Researcher: How does a small helical binder grip a surface where hydrophobic side chains lie among charged ones? It has to bury the former without stripping water from charges it cannot pair. That is the problem at this mostly helical site on a GrpB family protein from Marinicauda.

The target sequence is: MHETMMTGERIGVVDPRPEWADEGADWAVRVAEAFGAEALRVDHIGSTAVPDLPAKDVIDIQATVFRLQPAKEIAGLLTAAGFRQVGGMHEEAEVEDYEPIEEVPVWRKLLFKAPEDERAVTVHVRRNGAVNARLALLLRDYLRDDERARADYGRFKLAMNEIIDDPGEYDALKAPFLAMTMRAAEGWAELTRWVPGAPDAYWRGAE

The starting minibinder, 75 residues long, is: LGERAEDRFRRPDIREAFGDLYARQARIDEARGYPVEALLPRLLRLFHEDFPDLDPDTEAYRLAVEAIERAFERR

Predicted complex (target, then binder):
Amino acid sequence: MHETMMTGERIGVVDPRPEWADEGADWAVRVAEAFGAEALRVDHIGSTAVPDLPAKDVIDIQATVFRLQPAKEIAGLLTAAGFRQVGGMHEEAEVEDYEPIEEVPVWRKLLFKAPEDERAVTVHVRRNGAVNARLALLLRDYLRDDERARADYGRFKLAMNEIIDDPGEYDALKAPFLAMTMRAAEGWAELTRWVPGAPDAYWRGAE
Amino acid sequence: LGERAEDRFRRPDIREAFGDLYARQARIDEARGYPVEALLPRLLRLFHEDFPDLDPDTEAYRLAVEAIERAFERR
Repeated sequence: MHETMMTGERIGVVDPRPEWADEGADWAVRVAEAFGAEALRVDHIGSTAVPDLPAKDVIDIQATVFRLQPAKEIAGLLTAAGFRQVGGMHEEAEVEDYEPIEEVPVWRKLLFKAPEDERAVTVHVRRNGAVNARLALLLRDYLRDDERARADYGRFKLAMNEIIDDPGEYDALKAPFLAMTMRAAEGWAELTRWVPGAPDAYWRGAE
Repeated sequence: LGERAEDRFRRPDIREAFGDLYARQARIDEARGYPVEALLPRLLRLFHEDFPDLDPDTEAYRLAVEAIERAFERR
């Protein structure tokens, strides 16, 4: 069976697009406005937030909020702004050997997609102080800083895009690569005394 | 097309990508002050821990170790 005829659709990794930076900034502002005072910060995250990195054409936004409960109230802020909730409360996979912050749900999030008929955007709503909220920023900032790590990850994605047609298989192969990249990012954070920089967006009050 | 961990490391391009990632870890560890003679033993330990279900007696395991060693040498 021909690869073109037998395999499913390619997983959609594309060359980096210059408009991703401006799109991420704009969507971060839109999410921050929807959350108002509930969001400490909103950031463009994921591969489209890293210049020159091949990625699926999906803008990932992280909203770091002061609380995830009551989940219906928190989700209501985004759904009132036209975002579409995906499932309920999610538990993300733990990354090896991270110390939990007591009394903070370290791996939970709410998940949303952009309003229908708009570009693909995924919003990850995570709690201030949670490990998963920190890791998203760390990975982004590490790949922004380390050109060789970025190039290696980009080549990995393009190589997988050429030989893997199943999105689930791609995600499964990518997960250990990302976990190992995160281990390097923590080493980098130690060397550089990394802390998250200024947010991409935040709510400014009576504006 | 499903794939087991053993099948992944039989693909040269995938195996090389993981090797390069381990070599990257070695460069970070060296900058953090790990002694040079400890770098490769540490990478091999991390590989074993990262893929605990990969049988050390398989060709896939051997090929992965060889890819890590080659990537380390050219780091």

Modeller: All structures and binding effects here are computed, so experiments might show something different. Each trial is compared with the reference, meaning the best design so far.

Researcher: The first trial is I28A, in binder helix 2. The isoleucine rests against target A184 and G187. What happens?

Modeller: Predicted affinity decreases sharply, and no reliable bound pose emerges. Alanine and glycine leave a shallow stretch on the target helix, which probably takes a substantial binder side chain to fill.

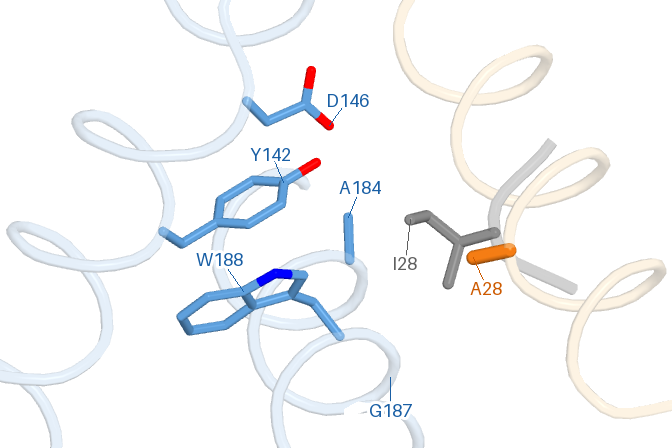
Binder substitution I28A, with the old side chain gray, the new one orange, and target residues including A184 and G187 blue. In every panel, a dashed line is a polar contact in that particular model; the text counts only contacts that most of the models share.

Researcher: What about L1V with R32Y? Binder L1 has no stable contact, while R32, in helix 2, lies against target G187 and L191 and forms a salt bridge with E190.

Modeller: Predicted binding is far weaker, and the binder's placement becomes uncertain. Losing the salt bridge is a plausible cause, though this trial cannot separate the substitutions.

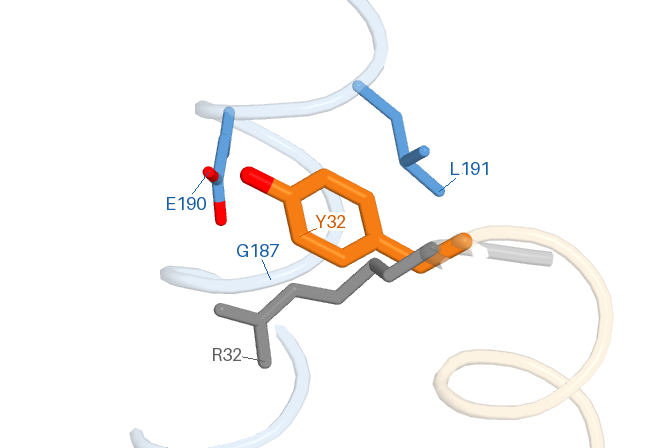
R32Y laid onto the reference pose, beside target G187, E190 and L191.

Researcher: Next, R27W accompanies I28A in helix 2. Binder R27 sits near the like charge of target R148, and I28 covers target A184 and G187.

Modeller: Again there is a large decrease in predicted affinity, with no dependable pose. Any relief of charge repulsion appears too small to offset shortening I28.

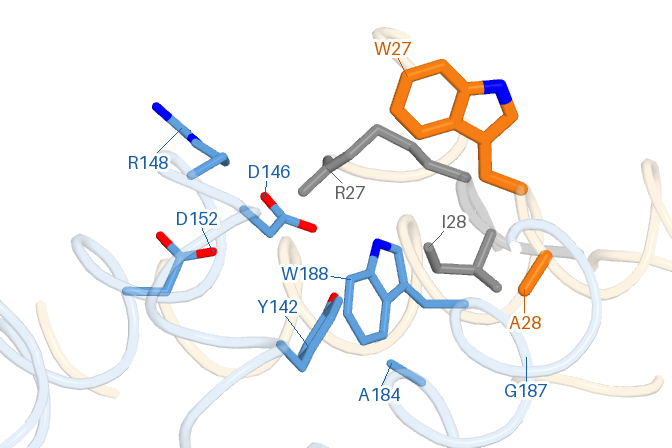
R27W and I28A, with target R148, A184 and G187.

Researcher: And Q25D? This helix 2 glutamine touches target R183 and hydrogen-bonds to the backbone of A184.

Modeller: Binding is predicted to be much weaker, and no convincing complex forms. Aspartate is shorter and cannot donate a hydrogen bond as an amide can, so it probably loses the backbone link. The starting design remains the reference.

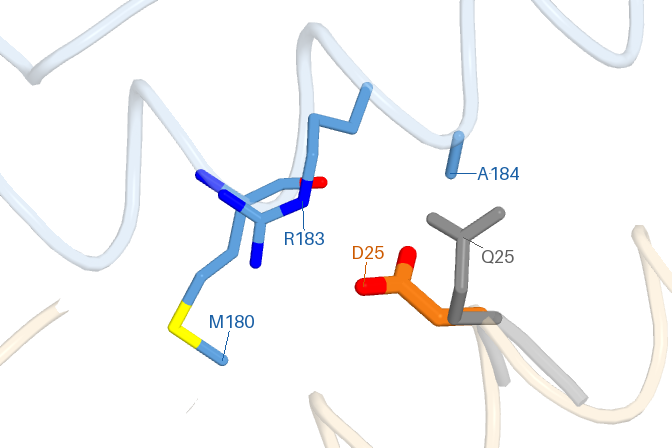
Q25D beside target M180, R183 and A184.

Researcher: R11N changes the loop between binder helices 1 and 2, where the arginine leans on target I163.

Modeller: Predicted affinity increases, and R11N is carried forward. Asparagine only grazes I163, while binder L21 gains contact with target D152. These contacts hardly explain the gain; asparagine may suit the loop's shape better.

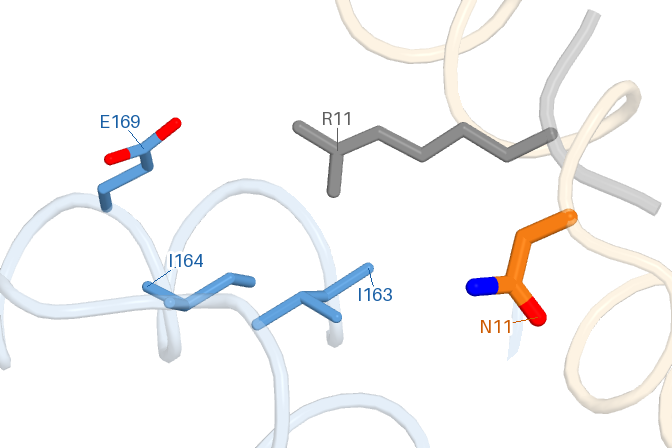
R11N near target I163, I164 and E169.

Researcher: Now R4Y with D50I. In this reference, R4 of helix 1 touches target L173 and forms a salt bridge with E169. D50 of helix 3 pairs with target R183.

Modeller: The pair makes predicted binding weaker. Tyrosine still touches E169, and isoleucine reaches target P176 and M180, but both salt bridges disappear. The new packing seems not to repay that loss, although neither substitution can be singled out.

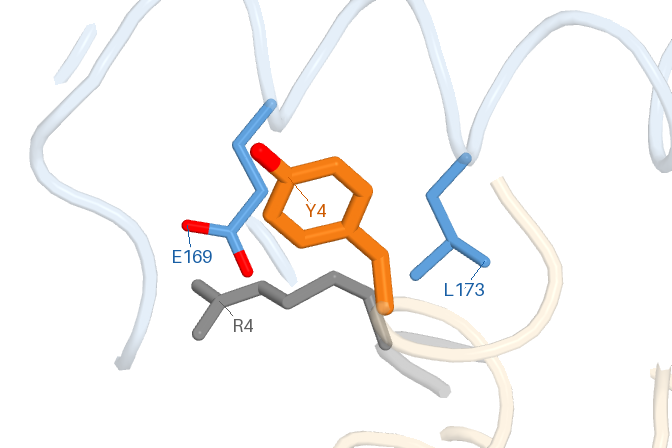
R4Y with target E169 and L173.

Researcher: How about F18A with L46M? Binder F18, in helix 2, meets target F177 and M180, and L46, in helix 3, meets target R183.

Modeller: Predicted affinity is essentially unchanged, so the reference stays. Alanine still touches F177, and methionine keeps the R183 contact. Binder L21, Q25 and F51 gain packing against target Y153, A184 and F177 respectively, which may compensate for the missing ring.

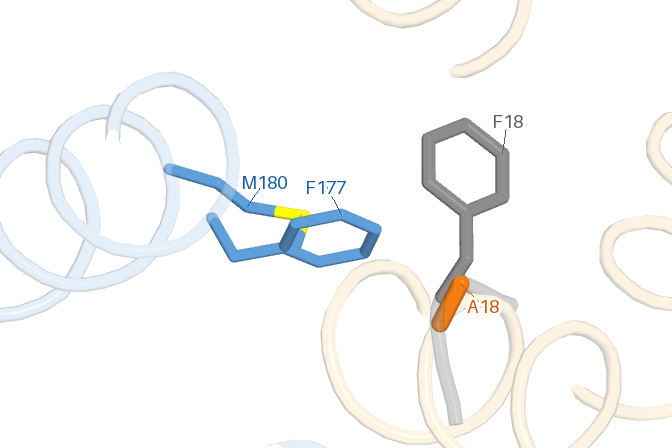
F18A beside target F177 and M180.

Researcher: Another trial combines L1V and A31L. The binder's terminal L1 now touches target L173, and A31, in helix 2, touches target L191.

Modeller: Predicted affinity decreases. Valine makes no lasting contact, and the larger residue at 31 finds no partner beyond L191. Binder R4 also loses L173. Poorer coverage of L173 or crowding at 31 could be responsible.

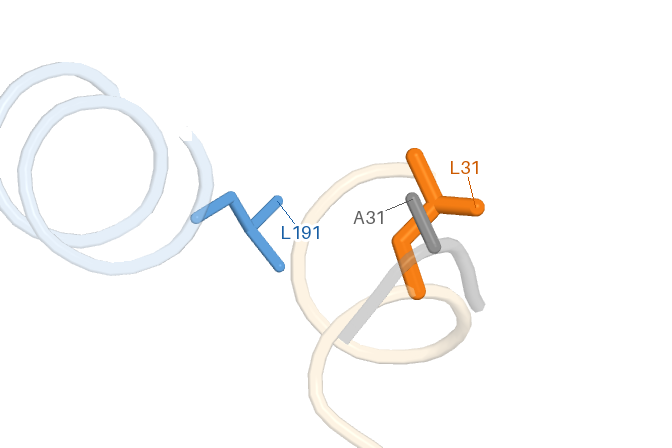
A31L next to target L191.

Researcher: What does R24Y do? This helix 2 arginine lies along target D146, R148 and A149, forming a salt bridge with D146 while close to the positive R148.

Modeller: It makes predicted binding far weaker. Tyrosine contacts target Y142 and A184 instead, and binder R4 loses its salt bridge to target E169. The ring may shift how the binder sits; this trial alone cannot distinguish added bulk from lost charge.

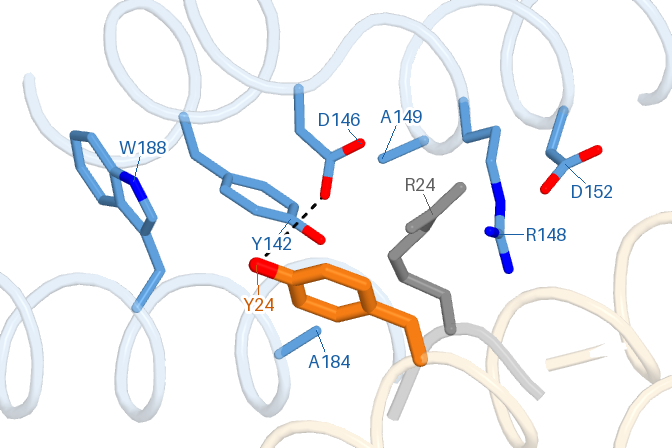
R24Y among target Y142, D146, R148, A149 and A184.

Researcher: I28A comes up again, now with R11N present. Here the isoleucine touches target Y142 as well as A184 and G187.

Modeller: The decrease in predicted affinity is large, and the pose is unresolved. The altered loop apparently cannot replace that packing.

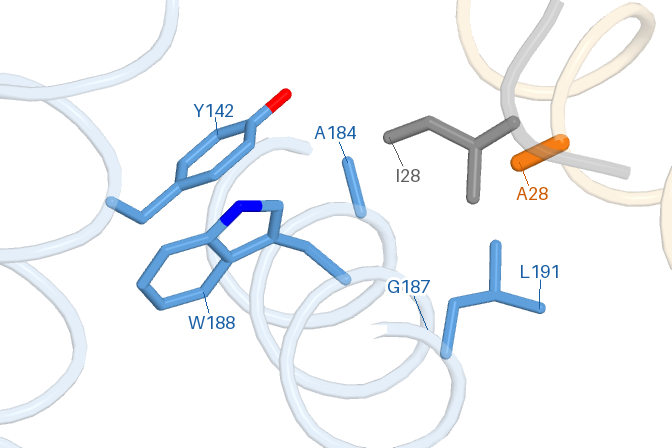
I28A with target Y142, A184, G187 and W188.

Researcher: And R32Y alone? The arginine still covers target G187 and L191 and pairs with E190.

Modeller: Predicted binding is much weaker, without a trustworthy pose, so R32Y is damaging even without L1V. Arginine probably fits because its flexible stem packs while its charged tip reaches the glutamate. Tyrosine cannot do both.

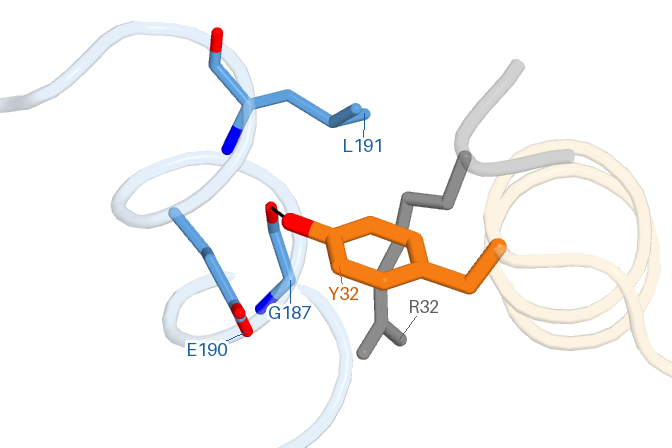
R32Y beside target G187, E190 and L191.

Researcher: R8L replaces a helix 1 arginine that rests on target L173.

Modeller: Predicted binding is stronger, and R8L joins the reference. Leucine touches both L173 and F177 of the target, and binder F51 also gains F177. This hydrophobic patch likely prefers a side chain that covers it without bringing a charge.

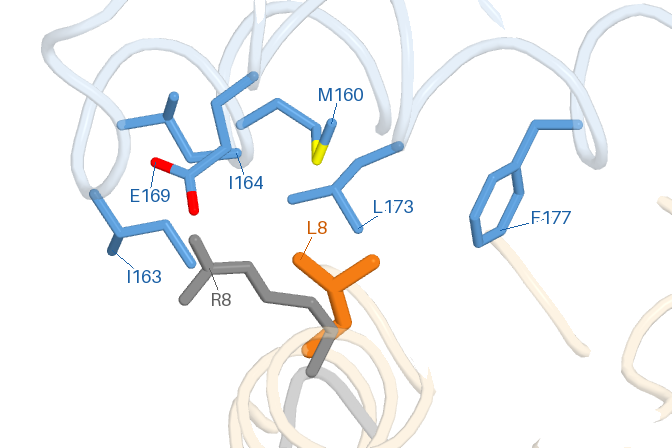
R8L among target M160, I163, L173 and F177.

Researcher: Then A5F with D20G. Binder A5, in helix 1, just brushes target L173. D20, in helix 2, forms a salt bridge with target R155 but also presses against the negative D152.

Modeller: Together they increase predicted affinity, and both are kept. Phenylalanine covers target L173 and P176. Glycine scarcely meets D152, which binder A17 now touches, and binder L8 trades target F177 for I163. Added hydrophobic burial, reduced repulsion or both may outweigh the lost salt bridge.

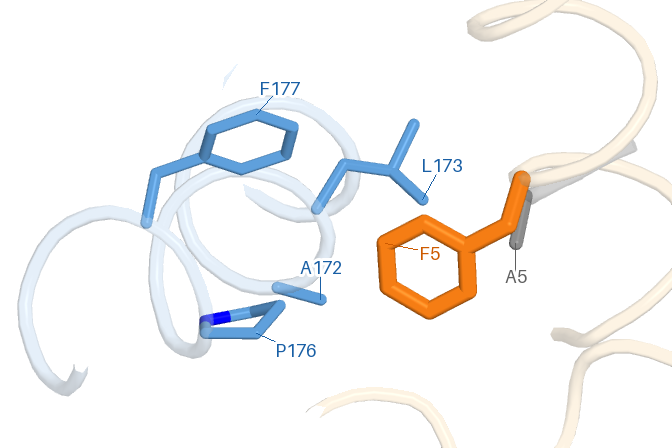
A5F with target A172, L173, P176 and F177.

Researcher: What if F5L is paired with I28A? Binder F5 covers target L173 and P176, and I28 still meets target Y142, A184 and G187.

Modeller: Predicted affinity decreases steeply. Leucine keeps L173 and exchanges P176 for F177, while alanine holds no stable contact. Binder F9 and I14 also lose target F177 and M160 respectively. Given its earlier results, I28A is the likely cause, leaving the effect of F5L unknown.

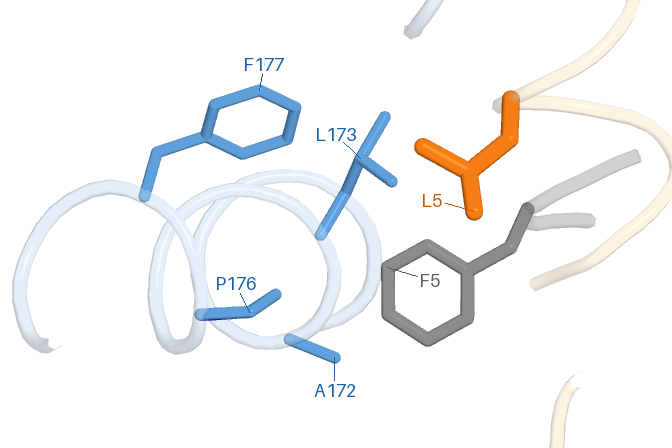
F5L near target L173, P176 and F177.

Researcher: Now F18A with R24S, both in helix 2. F18 contacts target F177 and M180; R24 contacts target R148 and A149 and pairs with D146.

Modeller: Binding is predicted to be stronger, and both enter the reference. The small replacements only skim the target. Elsewhere, binder I14 gains target F177, and target R148 gains packing from binder R27 and a hydrogen bond from the backbone of binder R75. Less bulk may let the helix settle better, though neither substitution is isolated. The D146 salt bridge is dispensable here, suggesting that tyrosine's problem at 24 is size or shape.

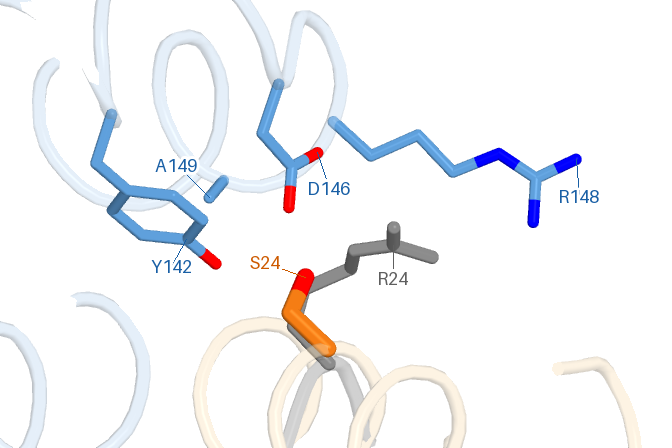
R24S among target Y142, D146, R148 and A149.

Researcher: What about R27Q? Binder R27 now lies against target R148, although both are positive.

Modeller: Predicted affinity stays about level, and the reference is retained. Glutamine hardly reaches R148, so reduced repulsion and lost packing may cancel.

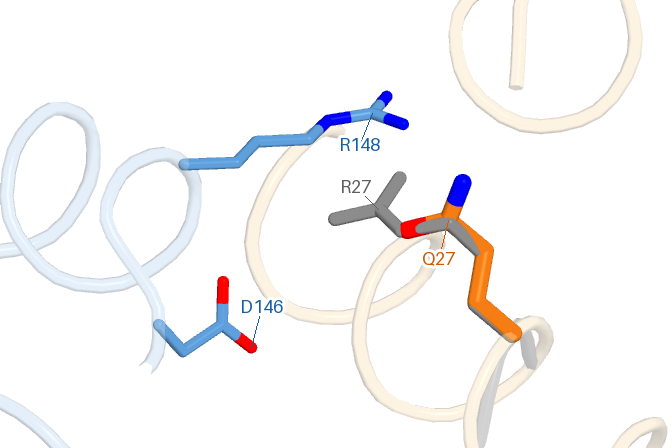
R27Q beside target D146 and R148.

Researcher: Which design is best overall?

Modeller: The one carrying A5F, R8L, R11N, F18A, D20G and R24S. Its predicted binding is far stronger than the starting design's, and its interface is modelled with confidence.

Its sequence is: LGERFEDLFRNPDIREAAGGLYASQARIDEARGYPVEALLPRLLRLFHEDFPDLDPDTEAYRLAVEAIERAFERR

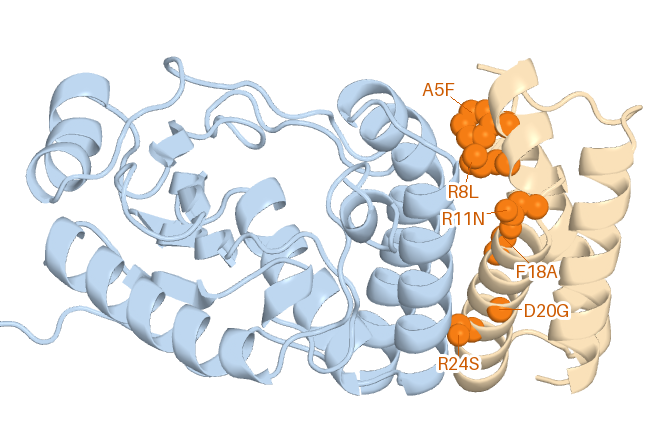
The whole final complex, with the target pale blue, the binder pale orange and side chains that differ from the start as orange spheres.

Researcher: So what does this target want from a binder?

Modeller: The predictions favor three anchors on binder helix 2: a glutamine at 25 to hydrogen-bond with the backbone of target A184, a hydrophobic isoleucine at 28 against target Y142, A184, G187 and W188, and an arginine at 32 to pair with target E190. Aspartate, alanine and tyrosine at those respective positions each greatly weaken predicted binding.

They also favor hydrophobic cover around target L173, from binder L8 and probably F5, and asparagine in the loop at 11. The salt bridges from binder R4 and D50 to target E169 and R183 look worth keeping, though they are only tested together. Small residues at binder 18, 20 and 24 suit the best design, again on evidence from paired substitutions. The predictions argue against tyrosine at 24, and give no reason to enlarge A31 or remove the charge at 27.